# Changing a nanobody against nitrogen regulation protein C

The target is nitrogen regulation protein C from Alcaligenaceae, possibly a single domain of it.

Target sequence: MKTNSFNKKQATEKHVKANKADEENKLTNKNRPFTMDLMTNREREIFLLIKKGLTSKECAIALDLSVRTVEVHRTNLIQKYNVKNIVELVFRINQEERIKNKHP

Starting nanobody, numbered sequentially along the chain: QVQLVESGGGLVQAGGSLRLSCVVSGSYSRPLNTGWYRQAPGKQRELVAAINVVGLERYVDSVKGRFTISKDNAKKTVYLQMNSLKPEDTADYFCNLKIGGPGDREVWGQGTQVTVSS

This is the structural model for those sequences.
Amino acid sequence: MKTNSFNKKQATEKHVKANKADEENKLTNKNRPFTMDLMTNREREIFLLIKKGLTSKECAIALDLSVRTVEVHRTNLIQKYNVKNIVELVFRINQEERIKNKHP
Amino acid sequence: QVQLVESGGGLVQAGGSLRLSCVVSGSYSRPLNTGWYRQAPGKQRELVAAINVVGLERYVDSVKGRFTISKDNAKKTVYLQMNSLKPEDTADYFCNLKIGGPGDREVWGQGTQVTVSS
């Protein structure tokens, strides 16, 4: 066995697997499908209200939550989908829905 | 300006059904949440069911599976279908509307009595 070459290849493969898991985790986070299926129930509820143009305060009233709780879920959505803001998320979700409707 | 008028209450035997109606009149914009609350003698007013601007429904646990909230936007009416009624459901039932925009805007109806005999 070519121990030095084999060990380097195995170490590279383990390093690649660990880095690949980290990159896949990172890429999965950055490349998540823009669908509402990945949202928690609460995130989905807040997202639907945001799409209607509601403020965080108005969302809180509509859901009987604190404004702080609503703002946490807004932040979680932005981070989950790695978007700049909620407007980008709405755009990308709508774009994905258009693609799905073309392939019923 | 905005008024809520409830109807459909009354006396009913346990196990029976009632349908409450709440007609919303007047001019308003940005409805955020509408629903039904109830208050039994000596108790605090509690949420029964609500439906918000995107159609999400909420129910207090004690009525889940028995009560259904719905709305007819064309008739400006919110309904509460109450099935499998229990004596514990005996209360005044109030319609509520929460409106967004400047200031706090919350509108209540005058209530309709539901009495469930055992």

All structures and binding effects described here are predicted by computation, not measured in a laboratory.

## 1. Positions 33 and 52

Changing the nanobody's asparagine 33 to phenylalanine (CDR1) and asparagine 52 to arginine (CDR2) is predicted to be severely damaging. Originally, Asn33 hydrogen-bonds to the backbone of target Ala62, while Asn52 grazes target Leu49, Ala62 and Leu63. The variant cannot be placed reliably, so crowding by the larger side chains is only a guess. The starting design remains the template for further changes.

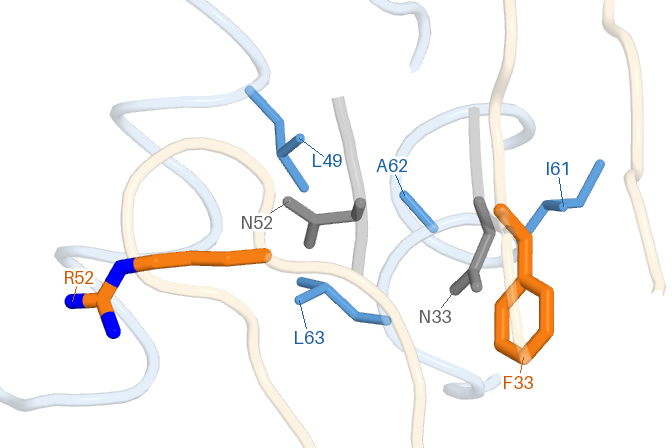
Phe33 and Arg52 laid onto the earlier pose near target Leu49, Ile61, Ala62 and Leu63, with old side chains gray, new ones orange and target residues blue. Only one of the repeated predictions is pictured each time, with dashes for its possible hydrogen bonds; the text follows the consensus of the predictions, so the two can differ.

## 2. Positions 30 and 101

Arginine 30 to lysine (CDR1), with glycine 101 to leucine (CDR3), is predicted to be tolerated, with no real gain. Lysine preserves the salt bridge to target Glu58, but Leu101 loses glycine's backbone hydrogen bond to that residue. New contacts from nanobody Leu32 and Asn33 may compensate. The template is unchanged.

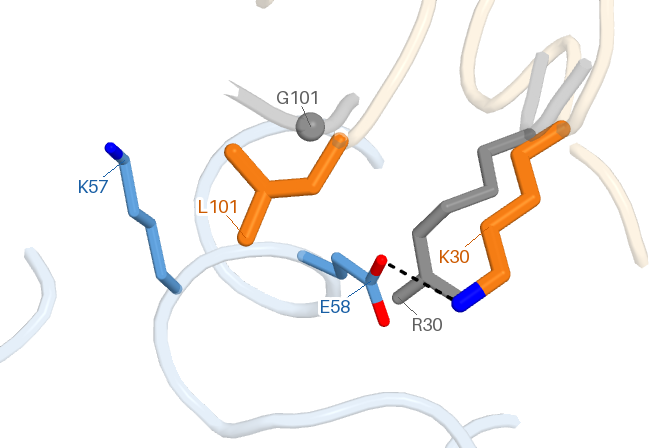
Lys30 and Leu101 near target Lys57 and Glu58, with the old binder laid onto the new pose.

## 3. Position 54

For valine 54 to isoleucine in CDR2, the predicted effect is positive. Valine rests against the target's helical Leu48, Leu49 and Lys52. Isoleucine keeps these contacts and reaches target Glu45, probably covering more nonpolar surface, while nanobody Asn52 gains a hydrogen bond to the backbone of target Ala62. This variant becomes the template.

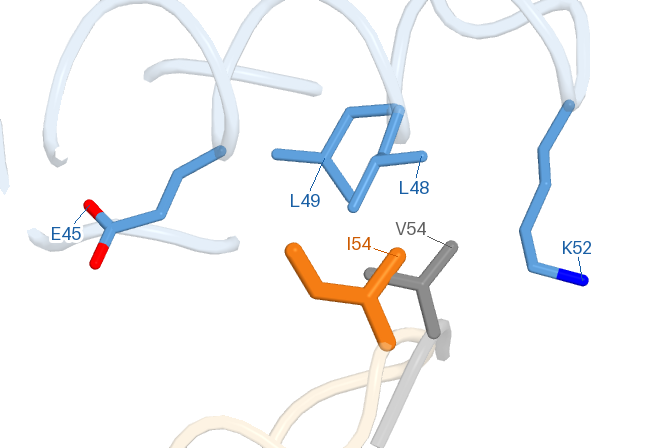
Valine 54 to isoleucine beside target Glu45, Leu48, Leu49 and Lys52.

## 4. Position 56

Leucine 56 to tryptophan, also in CDR2, is predicted to be harmful. The ring extends leucine's contact with target Glu45 to Leu48 and Leu63. However, nanobody Arg30 and Asn52 lose hydrogen bonds to the target backbone, suggesting that the bulk shifts the binder at a cost new contacts do not repay. Leu56 stays.

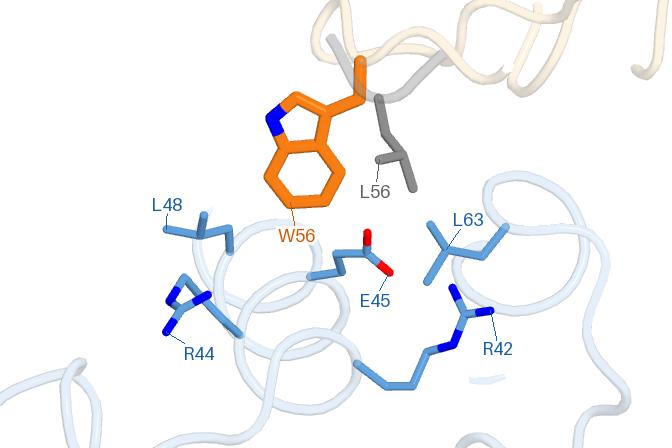
Leucine 56 to tryptophan near target Arg42, Arg44, Glu45, Leu48 and Leu63.

## 5. Position 104

In CDR3, aspartate 104 to isoleucine is predicted to be advantageous. Aspartate forms a salt bridge with target Lys57 but also lies near the like-charged Glu58. Isoleucine instead leans on target Ile61. Removing the repulsion and adding a hydrophobic contact apparently outweigh the lost bridge, and Ile104 joins the template.

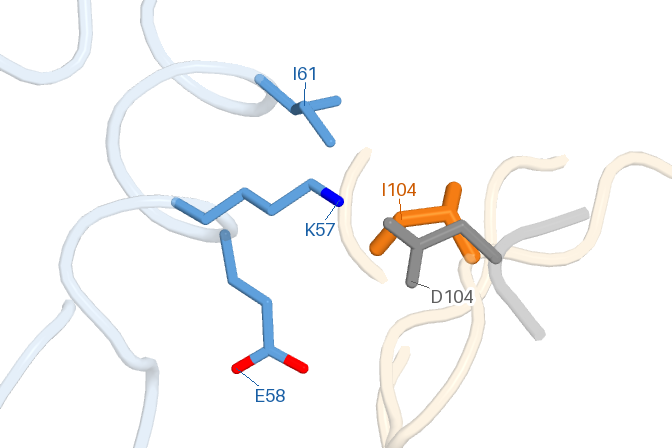
Aspartate 104 to isoleucine beside target Lys57, Glu58 and Ile61.

## 6. Positions 52 and 54

Pairing asparagine 52 to proline with isoleucine 54 to valine has a strongly negative predicted effect. Proline gives up the hydrogen bond to target Ala62 and lies against Leu63 and Asp64, while valine leaves the target's Leu48, Leu49 and Lys52. CDR2 seems to slide off its hydrophobic patch, perhaps because proline constrains the backbone. Neither change is kept.

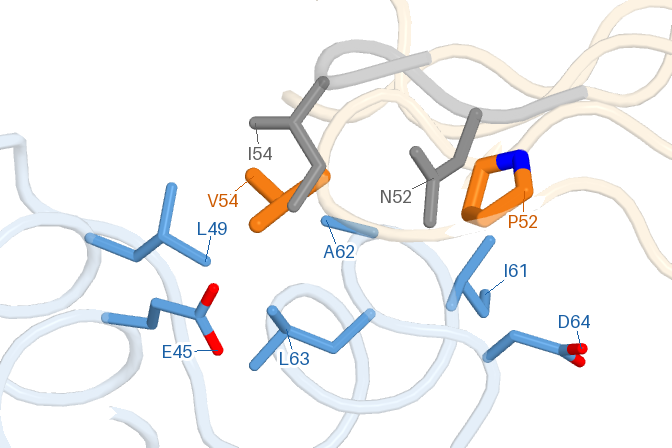
Pro52 and Val54 near target Glu45, Leu49 and Ile61 to Asp64, with the old binder laid onto the new pose.

## 7. Position 52

Asparagine 52 to leucine, alone, is predicted to be very harmful. Leucine touches target Ala62 and Leu63 but cannot supply asparagine's hydrogen bond. Nanobody Val53 and Ile54 also lose hold of target Lys52, so leucine may fit poorly among its present neighbors. The template keeps Asn52.

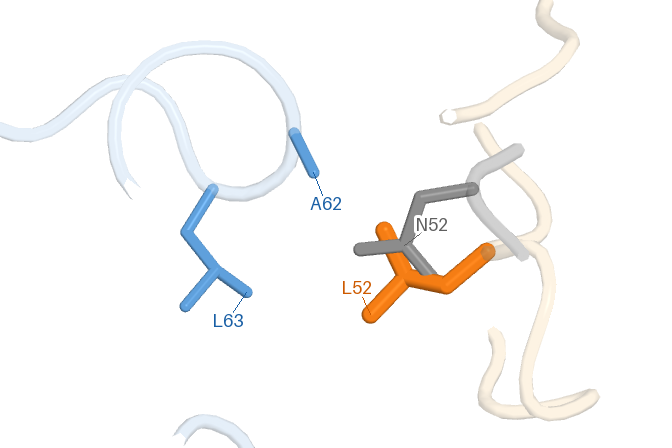
Asparagine 52 to leucine beside target Ala62 and Leu63.

## 8. Positions 54 and 56

Isoleucine 54 to tryptophan and leucine 56 to tryptophan are together predicted to be highly damaging. The template's side chains cover the target helix from Glu45 to Lys52, and the variant yields no trustworthy pose. Two large rings may simply not fit there. Both are discarded.

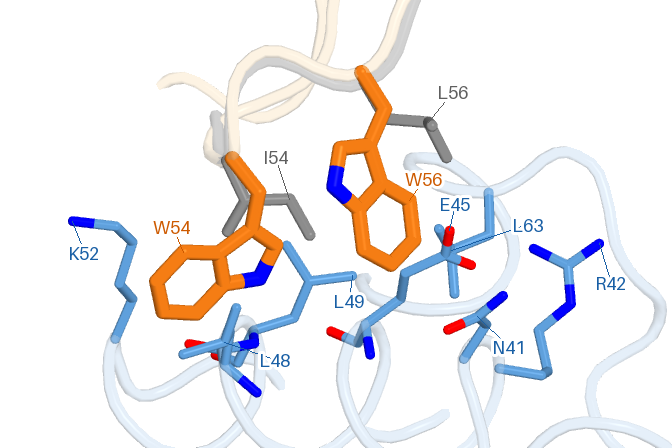
Trp54 and Trp56 laid onto the earlier pose near target Glu45, Leu48, Leu49 and Lys52.

## 9. Position 100

The predicted effect of glycine 100 to aspartate, in CDR3, is negative. Glycine only brushes target Glu58, whereas aspartate brings a like charge close to it. Nanobody Arg30 also loses its salt bridge to that glutamate, consistent with repulsion disturbing the area. Gly100 is retained.

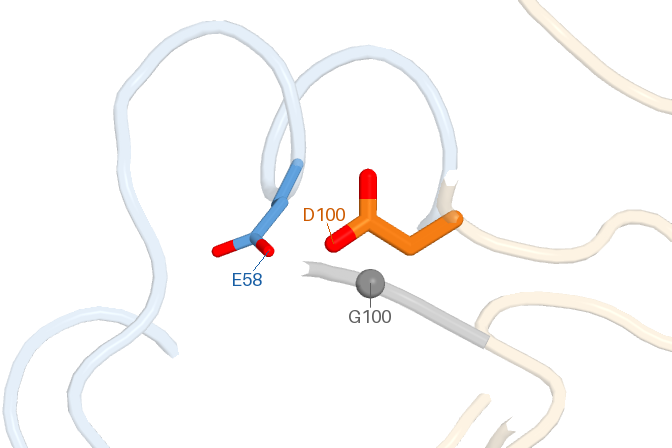
Glycine 100 to aspartate beside target Glu58.

## 10. Positions 30 and 33

Arginine 30 to lysine with asparagine 33 to alanine, both in CDR1, is predicted to be helpful. Lysine keeps the salt bridge to target Glu58 and the hydrogen bond to the Gly53 backbone, and now nestles against the target's Leu54 and Glu58. Alanine gives up a hydrogen bond to the backbone of target Ile61 and makes no lasting contact. The benefit cannot be assigned to either change alone, and both enter the template.

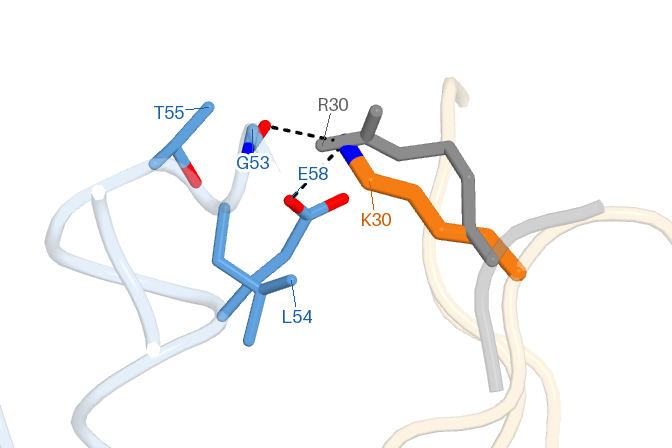
Arginine 30 to lysine near target Gly53, Leu54, Thr55 and Glu58.

## 11. Positions 32 and 104

Combining leucine 32 to phenylalanine (CDR1) with isoleucine 104 to lysine gives a strongly negative prediction. Like leucine, phenylalanine meets the target's Leu54, Glu58 and Ile61, but Lys104 lets go of Ile61. Nanobody Lys30 also loses its Gly53 hydrogen bond and its snug fit. The ring's bulk, the lost hydrophobic contact or both could be responsible. The template stands.

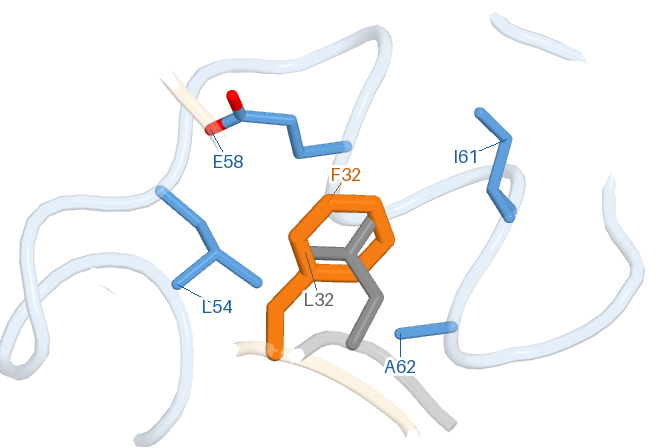
Leucine 32 to phenylalanine beside target Leu54, Glu58, Ile61 and Ala62.

## 12. Positions 30 and 104

Lysine 30 to asparagine plus isoleucine 104 to asparagine is predicted to be damaging. Short, neutral Asn30 offers only a hydrogen bond to target Glu58, in place of lysine's salt bridge and wider reach. Asn104 still touches target Ile61 but is probably a poorer partner for it. Neither change is carried forward.

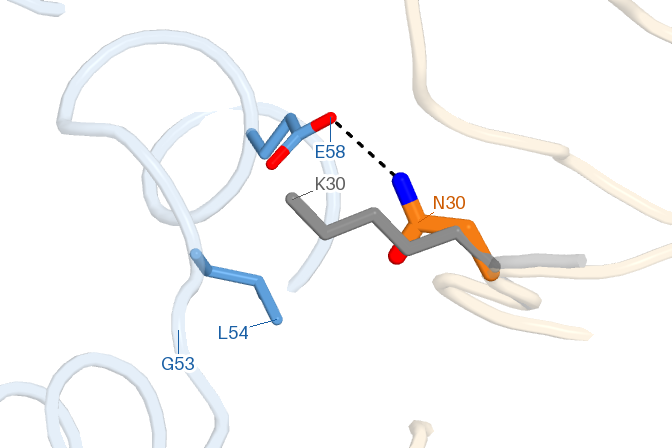
Lysine 30 to asparagine near target Gly53, Leu54 and Glu58.

## 13. Positions 58 and 98

With arginine 58 to methionine (CDR2) and lysine 98 to valine (CDR3), the predicted effect is sharply negative. Methionine loses arginine's salt bridge to target Asp64, and valine scarcely reaches target Ile61, where lysine rested. Both length and positive charge are removed beside an acidic residue, which may explain the drop. The template keeps both basic residues.

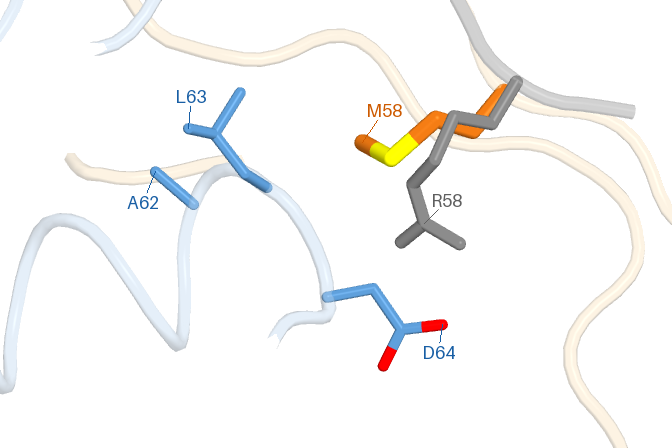
Arginine 58 to methionine near target Ala62, Leu63 and Asp64.

## 14. Positions 52 and 54

Asparagine 52 to leucine with isoleucine 54 to valine is predicted to be advantageous. Leucine trades the hydrogen bond to target Ala62 for contact with Glu45, Leu49 and Leu63, while valine holds the target's Leu48, Leu49 and Lys52. Nanobody Ala33 now meets target Ala62, and framework Tyr37 hydrogen-bonds to target Asp64, although Lys30 and Leu32 lose some contacts.

The same leucine was unfavorable in variant 7. Smaller Val54 may make room for it, though the intervening CDR1 changes could also matter. This variant becomes the template.

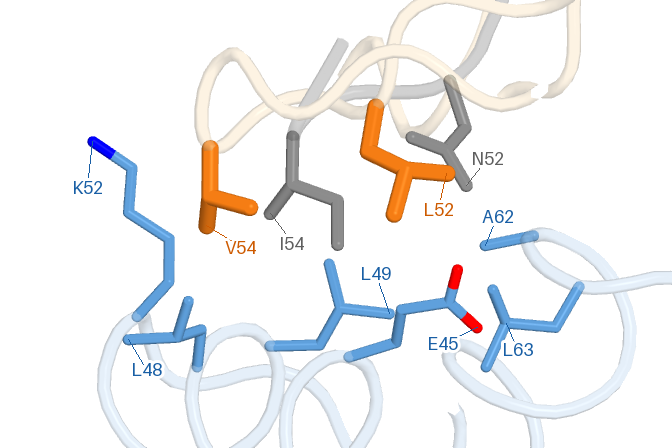
Leu52 and Val54 among target Glu45, Leu48, Leu49, Lys52, Ala62 and Leu63.

## 15. Positions 98 and 106

Two CDR3 changes, lysine 98 to threonine and glutamate 106 to aspartate, are predicted to be severely harmful. In the template, Lys98 lies along target Ile61 and Ala62 and forms a salt bridge with Asp64, which Glu106 also approaches. No dependable pose emerges, but removing the lysine while leaving an acid nearby plausibly worsens the charge balance. Both changes are dropped.

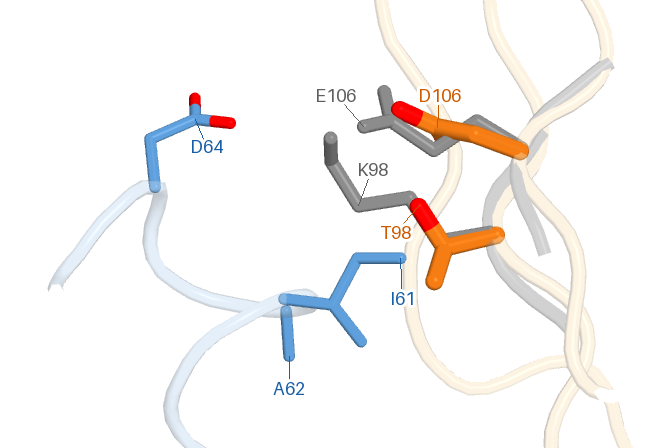
Thr98 and Asp106 laid onto the earlier pose near target Ile61, Ala62 and Asp64.

## 16. Position 52

Returning leucine 52 to asparagine has a negative predicted effect. The hydrogen bond to target Ala62 reappears, as do some CDR1 contacts, but leucine's hold on target Glu45, Leu49 and Leu63 goes, along with Tyr37's bond to target Asp64. This single change shows that the predictions prefer leucine in the current setting, so it stays.

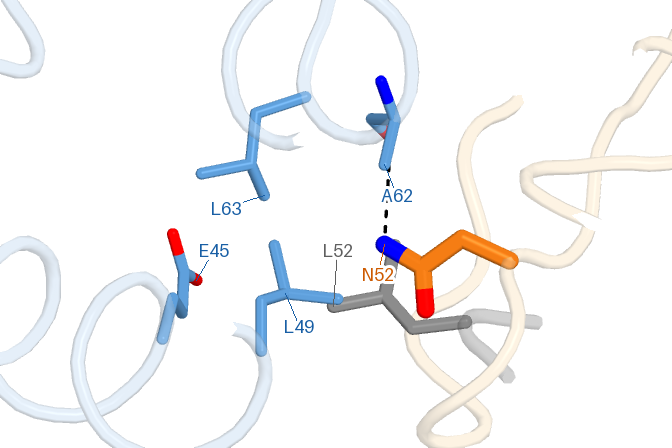
Leucine 52 to asparagine near target Glu45, Leu49, Ala62 and Leu63.

## 17. Positions 105 and 106

Arginine 105 to tyrosine with glutamate 106 to glutamine, in CDR3, is predicted to be harmless but no improvement. Arginine has no stable target contact, and tyrosine only skims target Ile61. Glutamine removes the like charge near target Asp64 and touches Ile61. The contacts do not explain why this brings no gain. The template is unchanged.

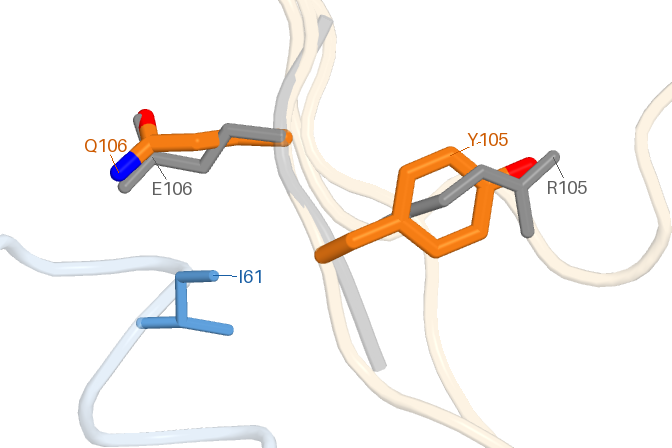
Tyr105 and Gln106 near target Ile61.

## 18. Position 104

Isoleucine 104 to leucine is predicted to be tolerated, with essentially no effect. Both side chains sit against the target's Lys57, Glu58 and Ile61, suggesting that nonpolar character matters more here than branching. Ile104 remains.

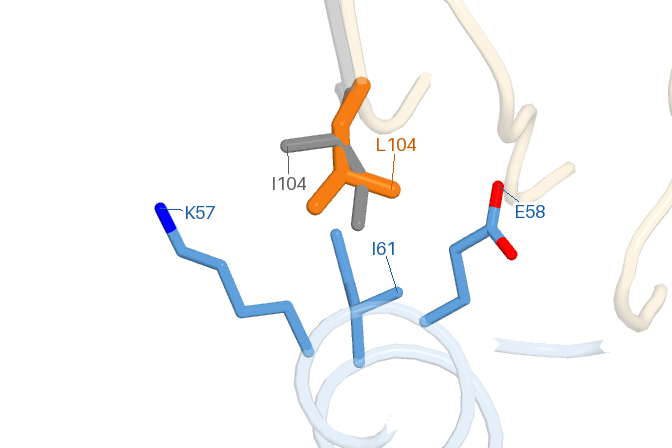
Isoleucine 104 to leucine beside target Lys57, Glu58 and Ile61.

## 19. Position 58

For arginine 58 to histidine, the prediction is negative. In this template, arginine forms a salt bridge with target Glu45 and lies along Leu63, despite the nearby positive charge of target Arg42. Shorter, mostly neutral histidine keeps only a hydrogen bond to Glu45, probably a weaker link. Arg58 is kept.

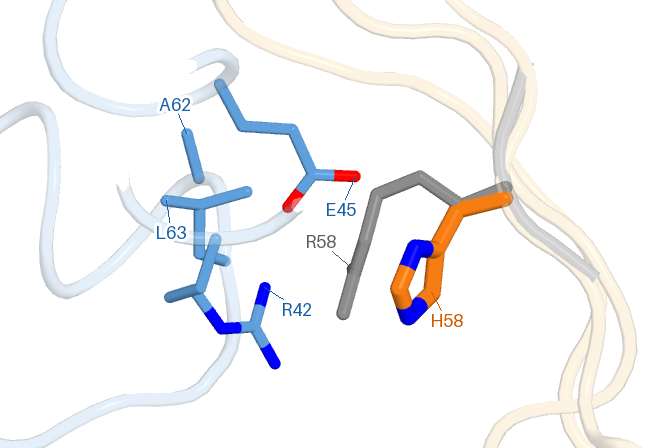
Arginine 58 to histidine near target Arg42, Glu45, Ala62 and Leu63.

## What the target wants from a binder

The best design is variant 14, which is predicted to be far better than the start and has a confidently modelled interface. It carries Lys30, Ala33, Leu52 and Ile104, with position 54 back at valine.

Final sequence: QVQLVESGGGLVQAGGSLRLSCVVSGSYSKPLATGWYRQAPGKQRELVAAILVVGLERYVDSVKGRFTISKDNAKKTVYLQMNSLKPEDTADYFCNLKIGGPGIREVWGQGTQVTVSS

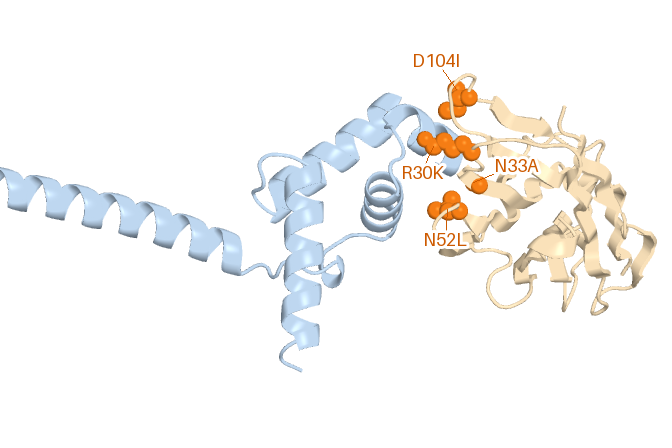
The final complex, with the target pale blue, the binder pale orange and side chains that differ from the start as orange spheres.

The predictions favor medium-sized aliphatic side chains at nanobody positions 52, 54 and 56, covering the target's Leu48, Leu49 and Leu63. Positions 52 and 54 are best chosen together. They also favor isoleucine or leucine at 104, against target Ile61, and the best design keeps Leu32 on target Leu54 and a small Ala33 on target Ala62.

Around these contacts, long, positive side chains meet the target's acids: Lys30 pairs with Glu58, Arg58 with Glu45, and Lys98 with Asp64. Nanobody Tyr37 and the Gly101 backbone add hydrogen bonds.

The predictions disfavor acidic residues at 100 or 104 near target Glu58, tryptophan at 56, and variants that shorten and neutralize the basic side chains. Variants with aromatic rings at 32, 33 or 54, or proline at 52, also fare poorly, though each of those is tested only alongside another change.